# Mutational analysis of a nanobody modelled against a DUF1934 protein

The target is a DUF1934 domain-containing protein from Gorillibacterium.

Target sequence: MNNKNKVKLTLNSCSNEETICLTYLADRYVKGVNQYFRYTEVEGTGRTVTLLKVGPEEIRVIRQGDIESEQTFAVGEFRPGFYRTEQGTLQLSTQTSLVSVHLEEGLGTVEWAYEMHLAGEFVGKYQLAVLIEEAGLC

Starting nanobody, numbered sequentially along the chain: QVQLVESGGALVQPGGSLRLSCAASGFDLRYGVTRWYRQAPGKEREWVAGMPGFSPATSYEDSVKGRFTISRDDARNTVYLQMNSLKPEDTAVYYCNVLGGNNYWGQGTQVTVSS

Here is the predicted structure of the unmutated complex.
Amino acid sequence: MNNKNKVKLTLNSCSNEETICLTYLADRYVKGVNQYFRYTEVEGTGRTVTLLKVGPEEIRVIRQGDIESEQTFAVGEFRPGFYRTEQGTLQLSTQTSLVSVHLEEGLGTVEWAYEMHLAGEFVGKYQLAVLIEEAGLC
Amino acid sequence: QVQLVESGGALVQPGGSLRLSCAASGFDLRYGVTRWYRQAPGKEREWVAGMPGFSPATSYEDSVKGRFTISRDDARNTVYLQMNSLKPEDTAVYYCNVLGGNNYWGQGTQVTVSS
């Protein structure tokens, strides 16, 4: 009956000595070689459900709700994605330089680094780290 | 009408700290990528930091990594730049920029680092 875990996700933007951390309670489940983590962001009256798909060599982030977007991260060529607004869809392109997955029974760390372009314009280099821990009891 | 208003620029001594704010109206910052740029006298405008509205990811120019932190308050539709360990070479006009369907710029706020 219990094939699904609750976990605590801590998302870090590792860009300086001060880390911006966001923590979420997520549902974890497994399908094939992929692990999935689903959590909800609530900002004001808006809601966005995020699905973090973690494969052996690929990360995919899917957002639905007030924010709609999809990005795929795999080392190599630019991968297409999108960011949908009320005013239209903006094309994303990401070139990933690092994907590092260290998970044991769904717990551990996932890290990736990439360069992002939005509508053909460079918008930055990013590095994200996700720490996945037991949610604790209650 | 989209409007970006920066504030928080000041004169500060080397080693000091400042926090810049960029308040947006007419555009929801979650729907674009917010960036900070700066322009020192006689130099070209340079990118400093960026943060997409759809991700907590942040990006920094190498010379400010470890000293500057970009953050966002979606409820106030405002982005911030926390600047620590300021150096004289950080002296510049700092501009808020939002890239969405269009490219929007604020008017800038002056930061001066001098003893």

All structures and binding outcomes here are computed predictions, and none rests on experimental measurement.

1. The first variant changes R to S at position 30 and Y to V at position 31, both in the binder's CDR1. R30 makes a backbone hydrogen bond to target Y83, while Y31 rests against target T85 and E86. The pair tends to worsen predicted binding relative to the starting design. The variant cannot be placed reliably on the target, so the mutation responsible remains unknown.

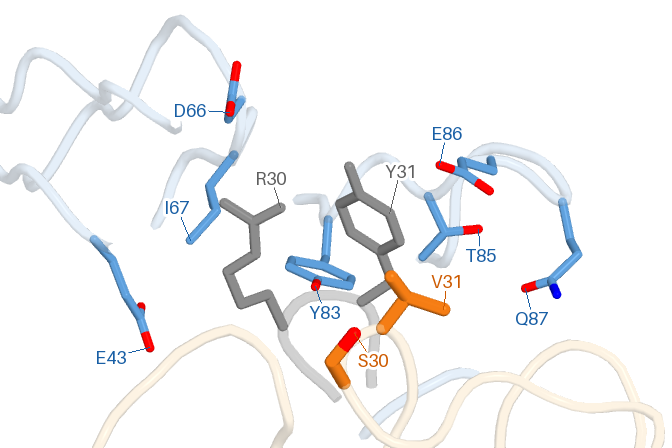
R to S at position 30 and Y to V at position 31 near target Y83, T85 and E86, with old side chains gray, new ones orange and target residues blue. Only one of the repeated predictions is pictured each time, with dashes for its possible hydrogen bonds; the description keeps to bonds found in a majority of the models.

2. This variant combines P to V at position 52 in CDR2 with G to L at position 101 in CDR3. P52 lies against target M116 and Y126, and G101 only grazes target L90. The computed result is a loss in affinity, with no dependable binding geometry. Proline may hold CDR2 in a useful shape, but the comparison does not separate the two mutations.

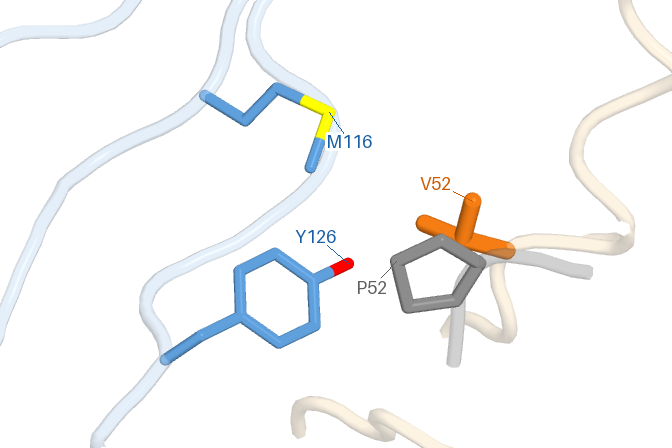
P to V at position 52, beside target M116 and Y126.

3. Y to S at position 31 removes the aromatic ring of a binder residue that meets target T85 and E86. For predicted binding, the mutation is about neutral, and the starting design remains the running best. S31 still touches target T85, though no longer E86, which suggests that the ring contributes little.

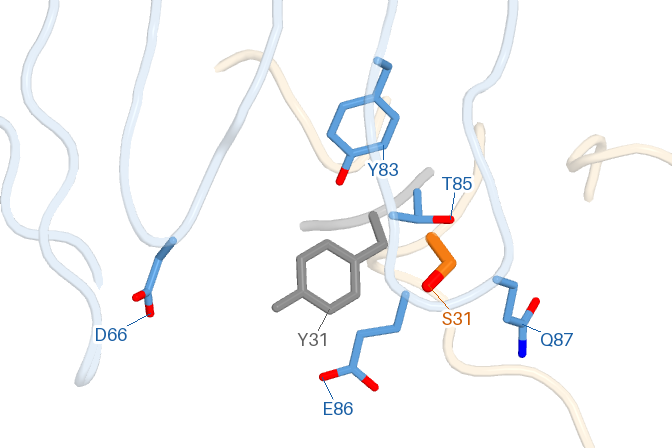
Y to S at position 31, beside target T85 and E86.

4. Within CDR2, P to V at position 52 is paired with F to A at position 54. P52 contacts target M116 and Y126; F54 sits among target I67, Y83, L92 and M116 and makes a backbone hydrogen bond to target R63. With both installed, the nanobody is predicted to be an inferior binder, and its placement is uncertain. Alanine would plausibly leave this hydrophobic patch poorly filled, although losing the proline may also matter.

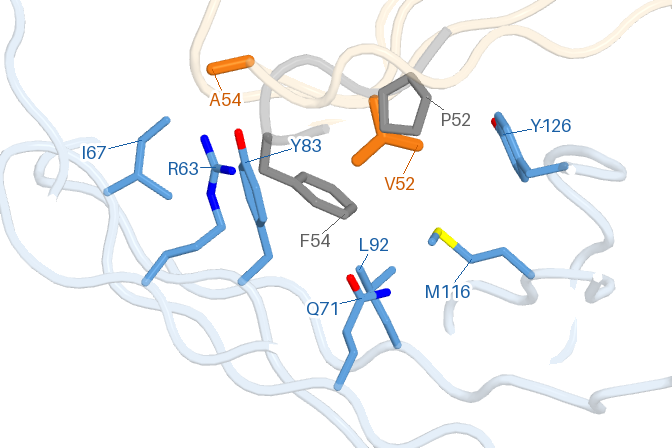
P to V at position 52 and F to A at position 54, among target I67, Y83, L92, M116 and Y126.

5. Consider Y to H at position 31 with P to A at position 52, which replace binder residues touching target T85 and E86, and target M116 and Y126, respectively. Together they tend to weaken modelled binding, and no trustworthy complex emerges. Every variant so far lacking P52 has fared worse, consistent with a role for its rigid ring, but each has carried a second mutation.

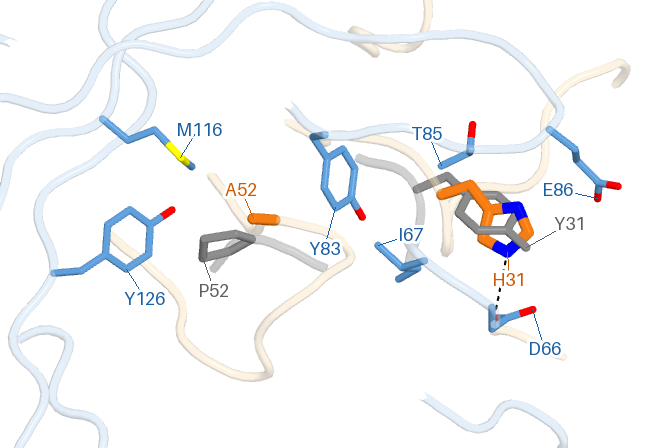
Y to H at position 31 and P to A at position 52, with target T85, E86, M116 and Y126.

6. Two binder glycines gain side chains: G to L at position 50 in CDR2 and G to K at position 101 in CDR3. G50 has only marginal contact with target Y126, as does G101 with target L90. Evaluated against the target, the variant shows a predicted loss in affinity. Its contacts cannot be assigned with confidence. Leucine might crowd the base of CDR2, or lysine's charge might sit poorly beside the nonpolar target L90.

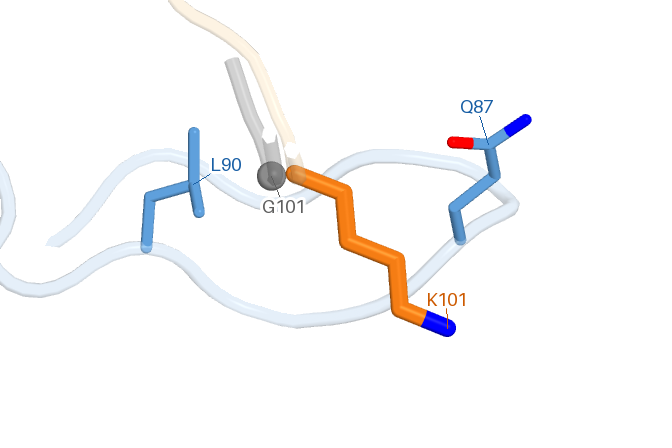
G to K at position 101, overlaid on the earlier design's pose near target Q87 and L90.

7. Y to I at position 31 puts an aliphatic side chain where the binder's tyrosine meets target T85 and E86. For predicted binding, the mutation is detrimental, and the model settles on no reliable arrangement. Because serine is tolerated here, loss of the ring is an unlikely explanation. Isoleucine branches at its β-carbon, close to the backbone, and that shape may fit the loop poorly.

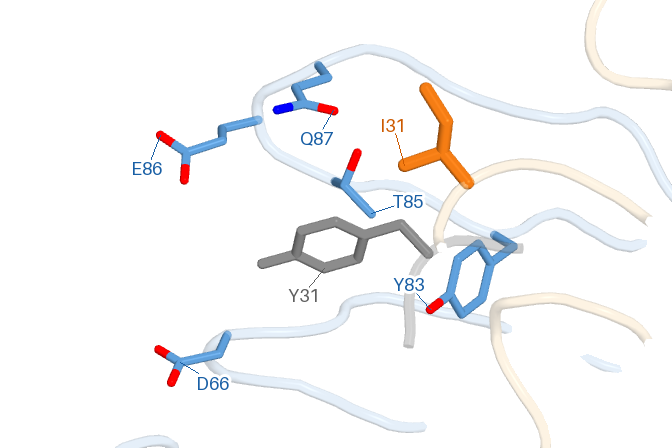
Y to I at position 31, near target Y83, T85 and E86.

8. S to T at position 59 adds a methyl group in CDR2. S59 lies along target strand residues G124, K125 and Y126 and hydrogen-bonds to the backbone of K125. With threonine installed, the nanobody is expected to be a poorer binder, and its orientation on the target is unresolved. Threonine keeps the hydroxyl, so the likely difficulty is a lack of room for the methyl so near the strand.

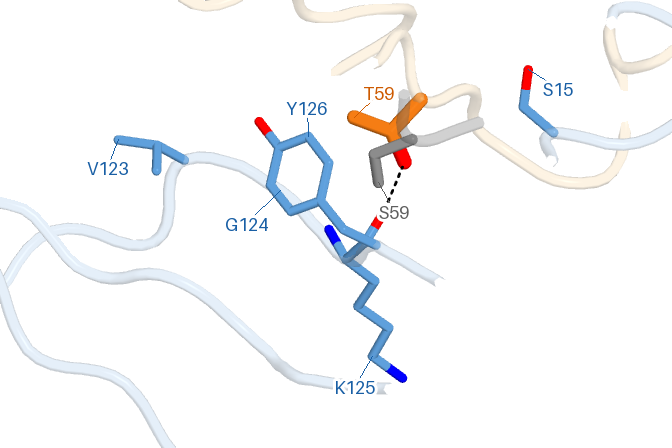
S to T at position 59, alongside target G124, K125 and Y126.

9. Consider Y to V at position 31 together with F to H at position 54. Y31 touches target T85 and E86, and F54 occupies the patch formed by target I67, Y83, L92 and M116. The combination tends to reduce predicted binding and yields no credible placement. Valine shares isoleucine's branching, while histidine brings a smaller, more polar ring to a hydrophobic site, so either could be responsible.

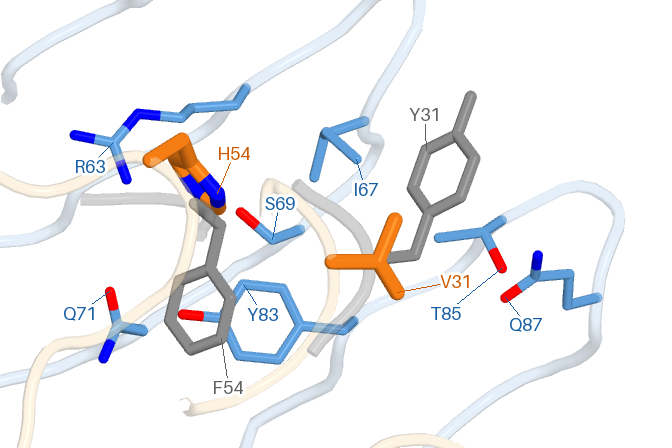
Y to V at position 31 and F to H at position 54, with target R63, I67, Y83 and T85.

10. This variant carries R to P at position 30 in CDR1 and G to R at position 100 in CDR3. R30 has its backbone hydrogen bond to target Y83, and G100 just brushes target L90. The computed outcome is a large loss in affinity, without a well-defined complex. Proline restricts the backbone and lacks an amide hydrogen, and arginine needs far more space than glycine, so either loop may be disrupted.

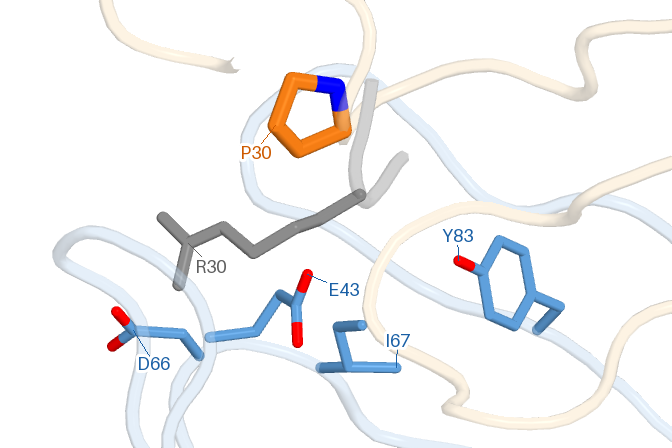
R to P at position 30, near target E43, D66, I67 and Y83.

11. D to N at position 28 in CDR1 accompanies F to W at position 54 in CDR2. D28 has no persistent target contact, whereas F54 meets target I67, Y83, L92 and M116. For predicted binding, the pair is beneficial, and this variant becomes the running best. N28 likewise has no consistent partner, and W54 keeps the same neighbours and the backbone hydrogen bond to target R63. The larger indole may fill the patch more completely, although removing the negative charge at position 28 could also contribute.

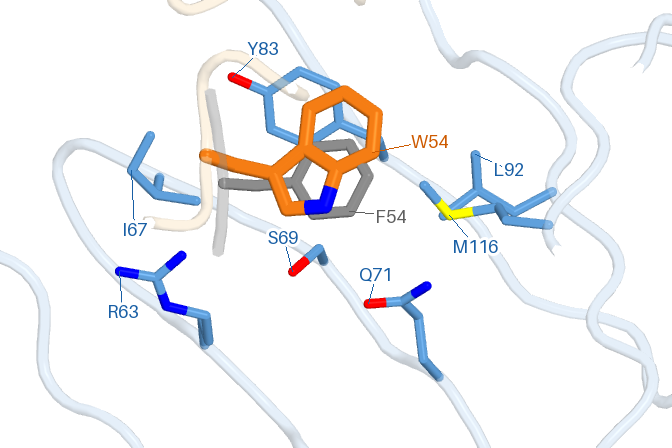
F to W at position 54, among target R63, I67, Y83, L92 and M116.

12. On the new running best, R to F at position 30 is combined with G to S at position 53 in CDR2. Here R30 forms a salt bridge with target D66 as well as its backbone hydrogen bond to target Y83, and G53 lightly touches target I67. With both installed, the nanobody is predicted to be an inferior binder. F30 loses both polar interactions and scarcely reaches Y83, while S53 contacts and hydrogen-bonds to that tyrosine. Binder Y31 shifts from target T85 to Q87 and G88, binder N28 reaches target Q87, and binder W54 loses target I67. The new contacts apparently fail to compensate for those given up.

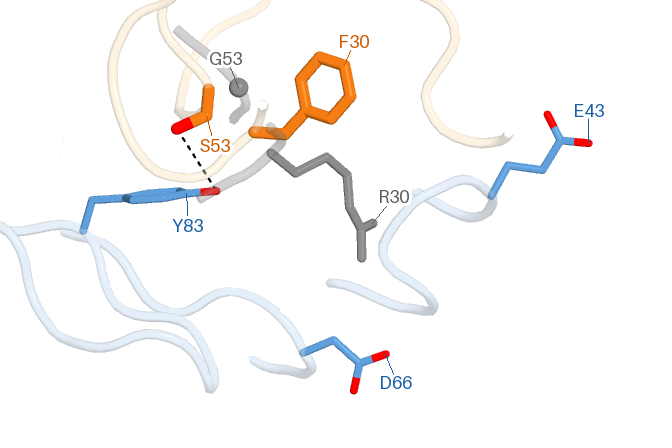
R to F at position 30 and G to S at position 53, with target E43, D66 and Y83.

13. Consider Y to L at position 31 with W to F at position 54. In the running best, Y31 touches target T85, and W54 sits against target I67, Y83, L92 and M116. These mutations tend to worsen modelled binding. L31 makes a backbone hydrogen bond to target Y83 in place of the T85 contact, and F54 retains all of the tryptophan's partners. The result fits a preference for the larger ring, but leucine may carry a cost of its own.

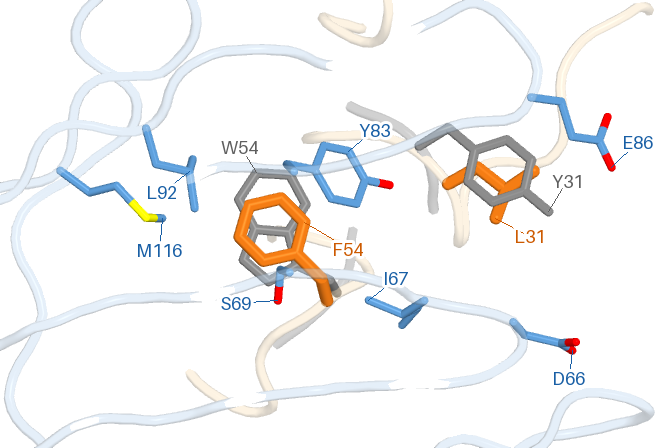
Y to L at position 31 and W to F at position 54, with target I67, Y83, L92 and M116.

14. This variant joins Y to S at position 31 to A to V at position 57 in CDR2. Y31 contacts target T85, and A57 contacts target Y126. The prediction is a gain in affinity, and both mutations pass into the running best. S31 preserves the T85 contact, while V57 reaches target L128 as well as Y126. Since serine was about neutral in the starting design, fuller hydrophobic packing by valine is the likelier cause, though valine is not tested alone.

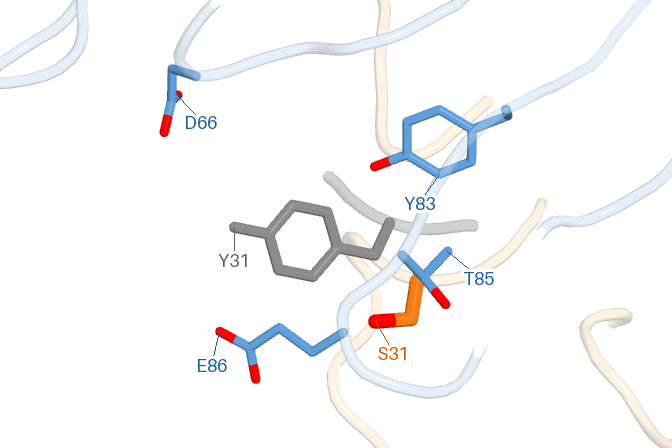
Y to S at position 31, near target D66, Y83, T85 and E86.

15. Neighbouring CDR1 residues change together: G to E at position 32 and V to I at position 33. G32 makes glancing contact with target L90, and V33 rests on target V123. For predicted binding, the pair is strongly detrimental, leaving no reliable structure to inspect. Glutamate may force a charge against a nonpolar surface or disfavour a conformation open to glycine, and isoleucine may overfill the space beside target V123.

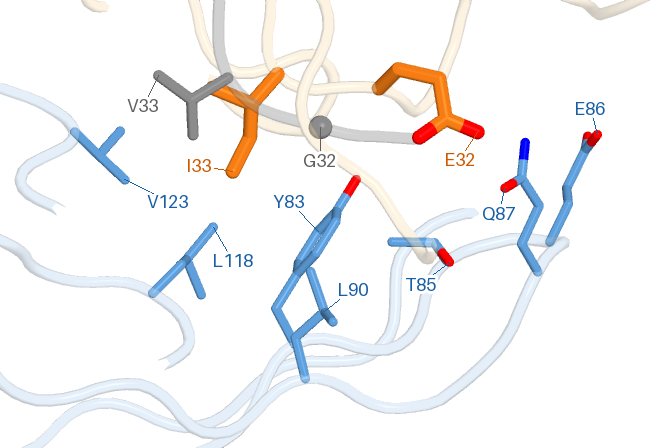
G to E at position 32 and V to I at position 33, with target L90, L118 and V123.

16. G to L at position 101 is made alone, replacing the CDR3 glycine that only skims target L90. With leucine installed, the nanobody is predicted to be a far superior binder and becomes the running best. L101 lies against target Q87, G88 and L90, and binder framework residue K65 gains contact with target N16. Leucine probably covers surface that glycine left exposed. The same mutation appears in variant 2, which points toward P to V at position 52 as the liability there, although the backgrounds also differ.

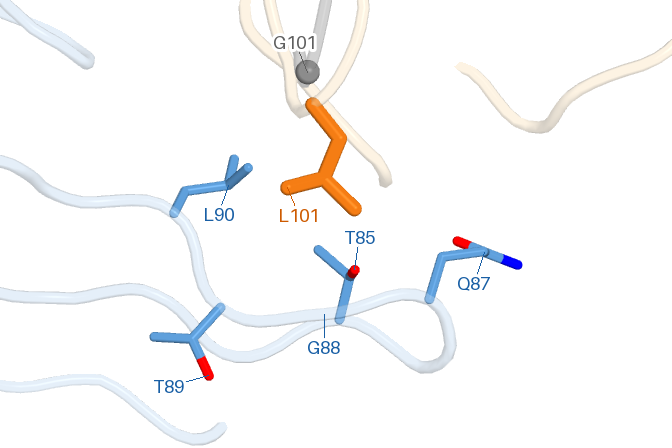
G to L at position 101, beside target Q87, G88 and L90.

The best design overall is variant 16, which is predicted to bind far better than the starting nanobody. It carries D to N at position 28, Y to S at position 31, F to W at position 54, A to V at position 57 and G to L at position 101.

Final sequence: QVQLVESGGALVQPGGSLRLSCAASGFNLRSGVTRWYRQAPGKEREWVAGMPGWSPVTSYEDSVKGRFTISRDDARNTVYLQMNSLKPEDTAVYYCNVLGLNNYWGQGTQVTVSS

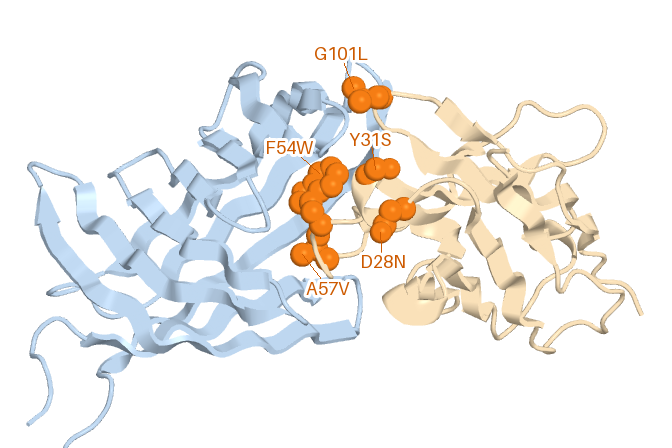
The whole final complex, with the target pale blue, the binder pale orange and side chains that differ from the start shown as orange spheres.

Against this target, the predictions favor a binder that covers the nonpolar surface of the strands with well-fitted hydrophobic side chains. The clearest case is leucine at position 101, against target Q87, G88 and L90. Paired mutations also support a large aromatic residue at position 54, which in the final complex meets target Y83, L90 and L92, and valine at position 57, which ends beside target S13 and Y126. Binder P52, V33 and L99 extend this packing over target Y126, V123 and L118, respectively.

Among polar residues, the predictions favor keeping arginine at position 30 for its salt bridge to target D66, and a small serine at position 59 against the backbone of target K125. Binder R35 pairs with target E121, and binder T58 and Y60 hydrogen-bond to target S15 and E18, although no variant tests these positions. Position 31 accepts serine as readily as tyrosine.

The most directly disfavored changes are isoleucine at position 31 and threonine at position 59, both β-branched. On the weaker evidence of paired mutations, the predictions also argue against replacing binder R30 or P52, shrinking the side chain at position 54, and putting bulky or charged residues in place of the glycines at positions 32, 50 and 100.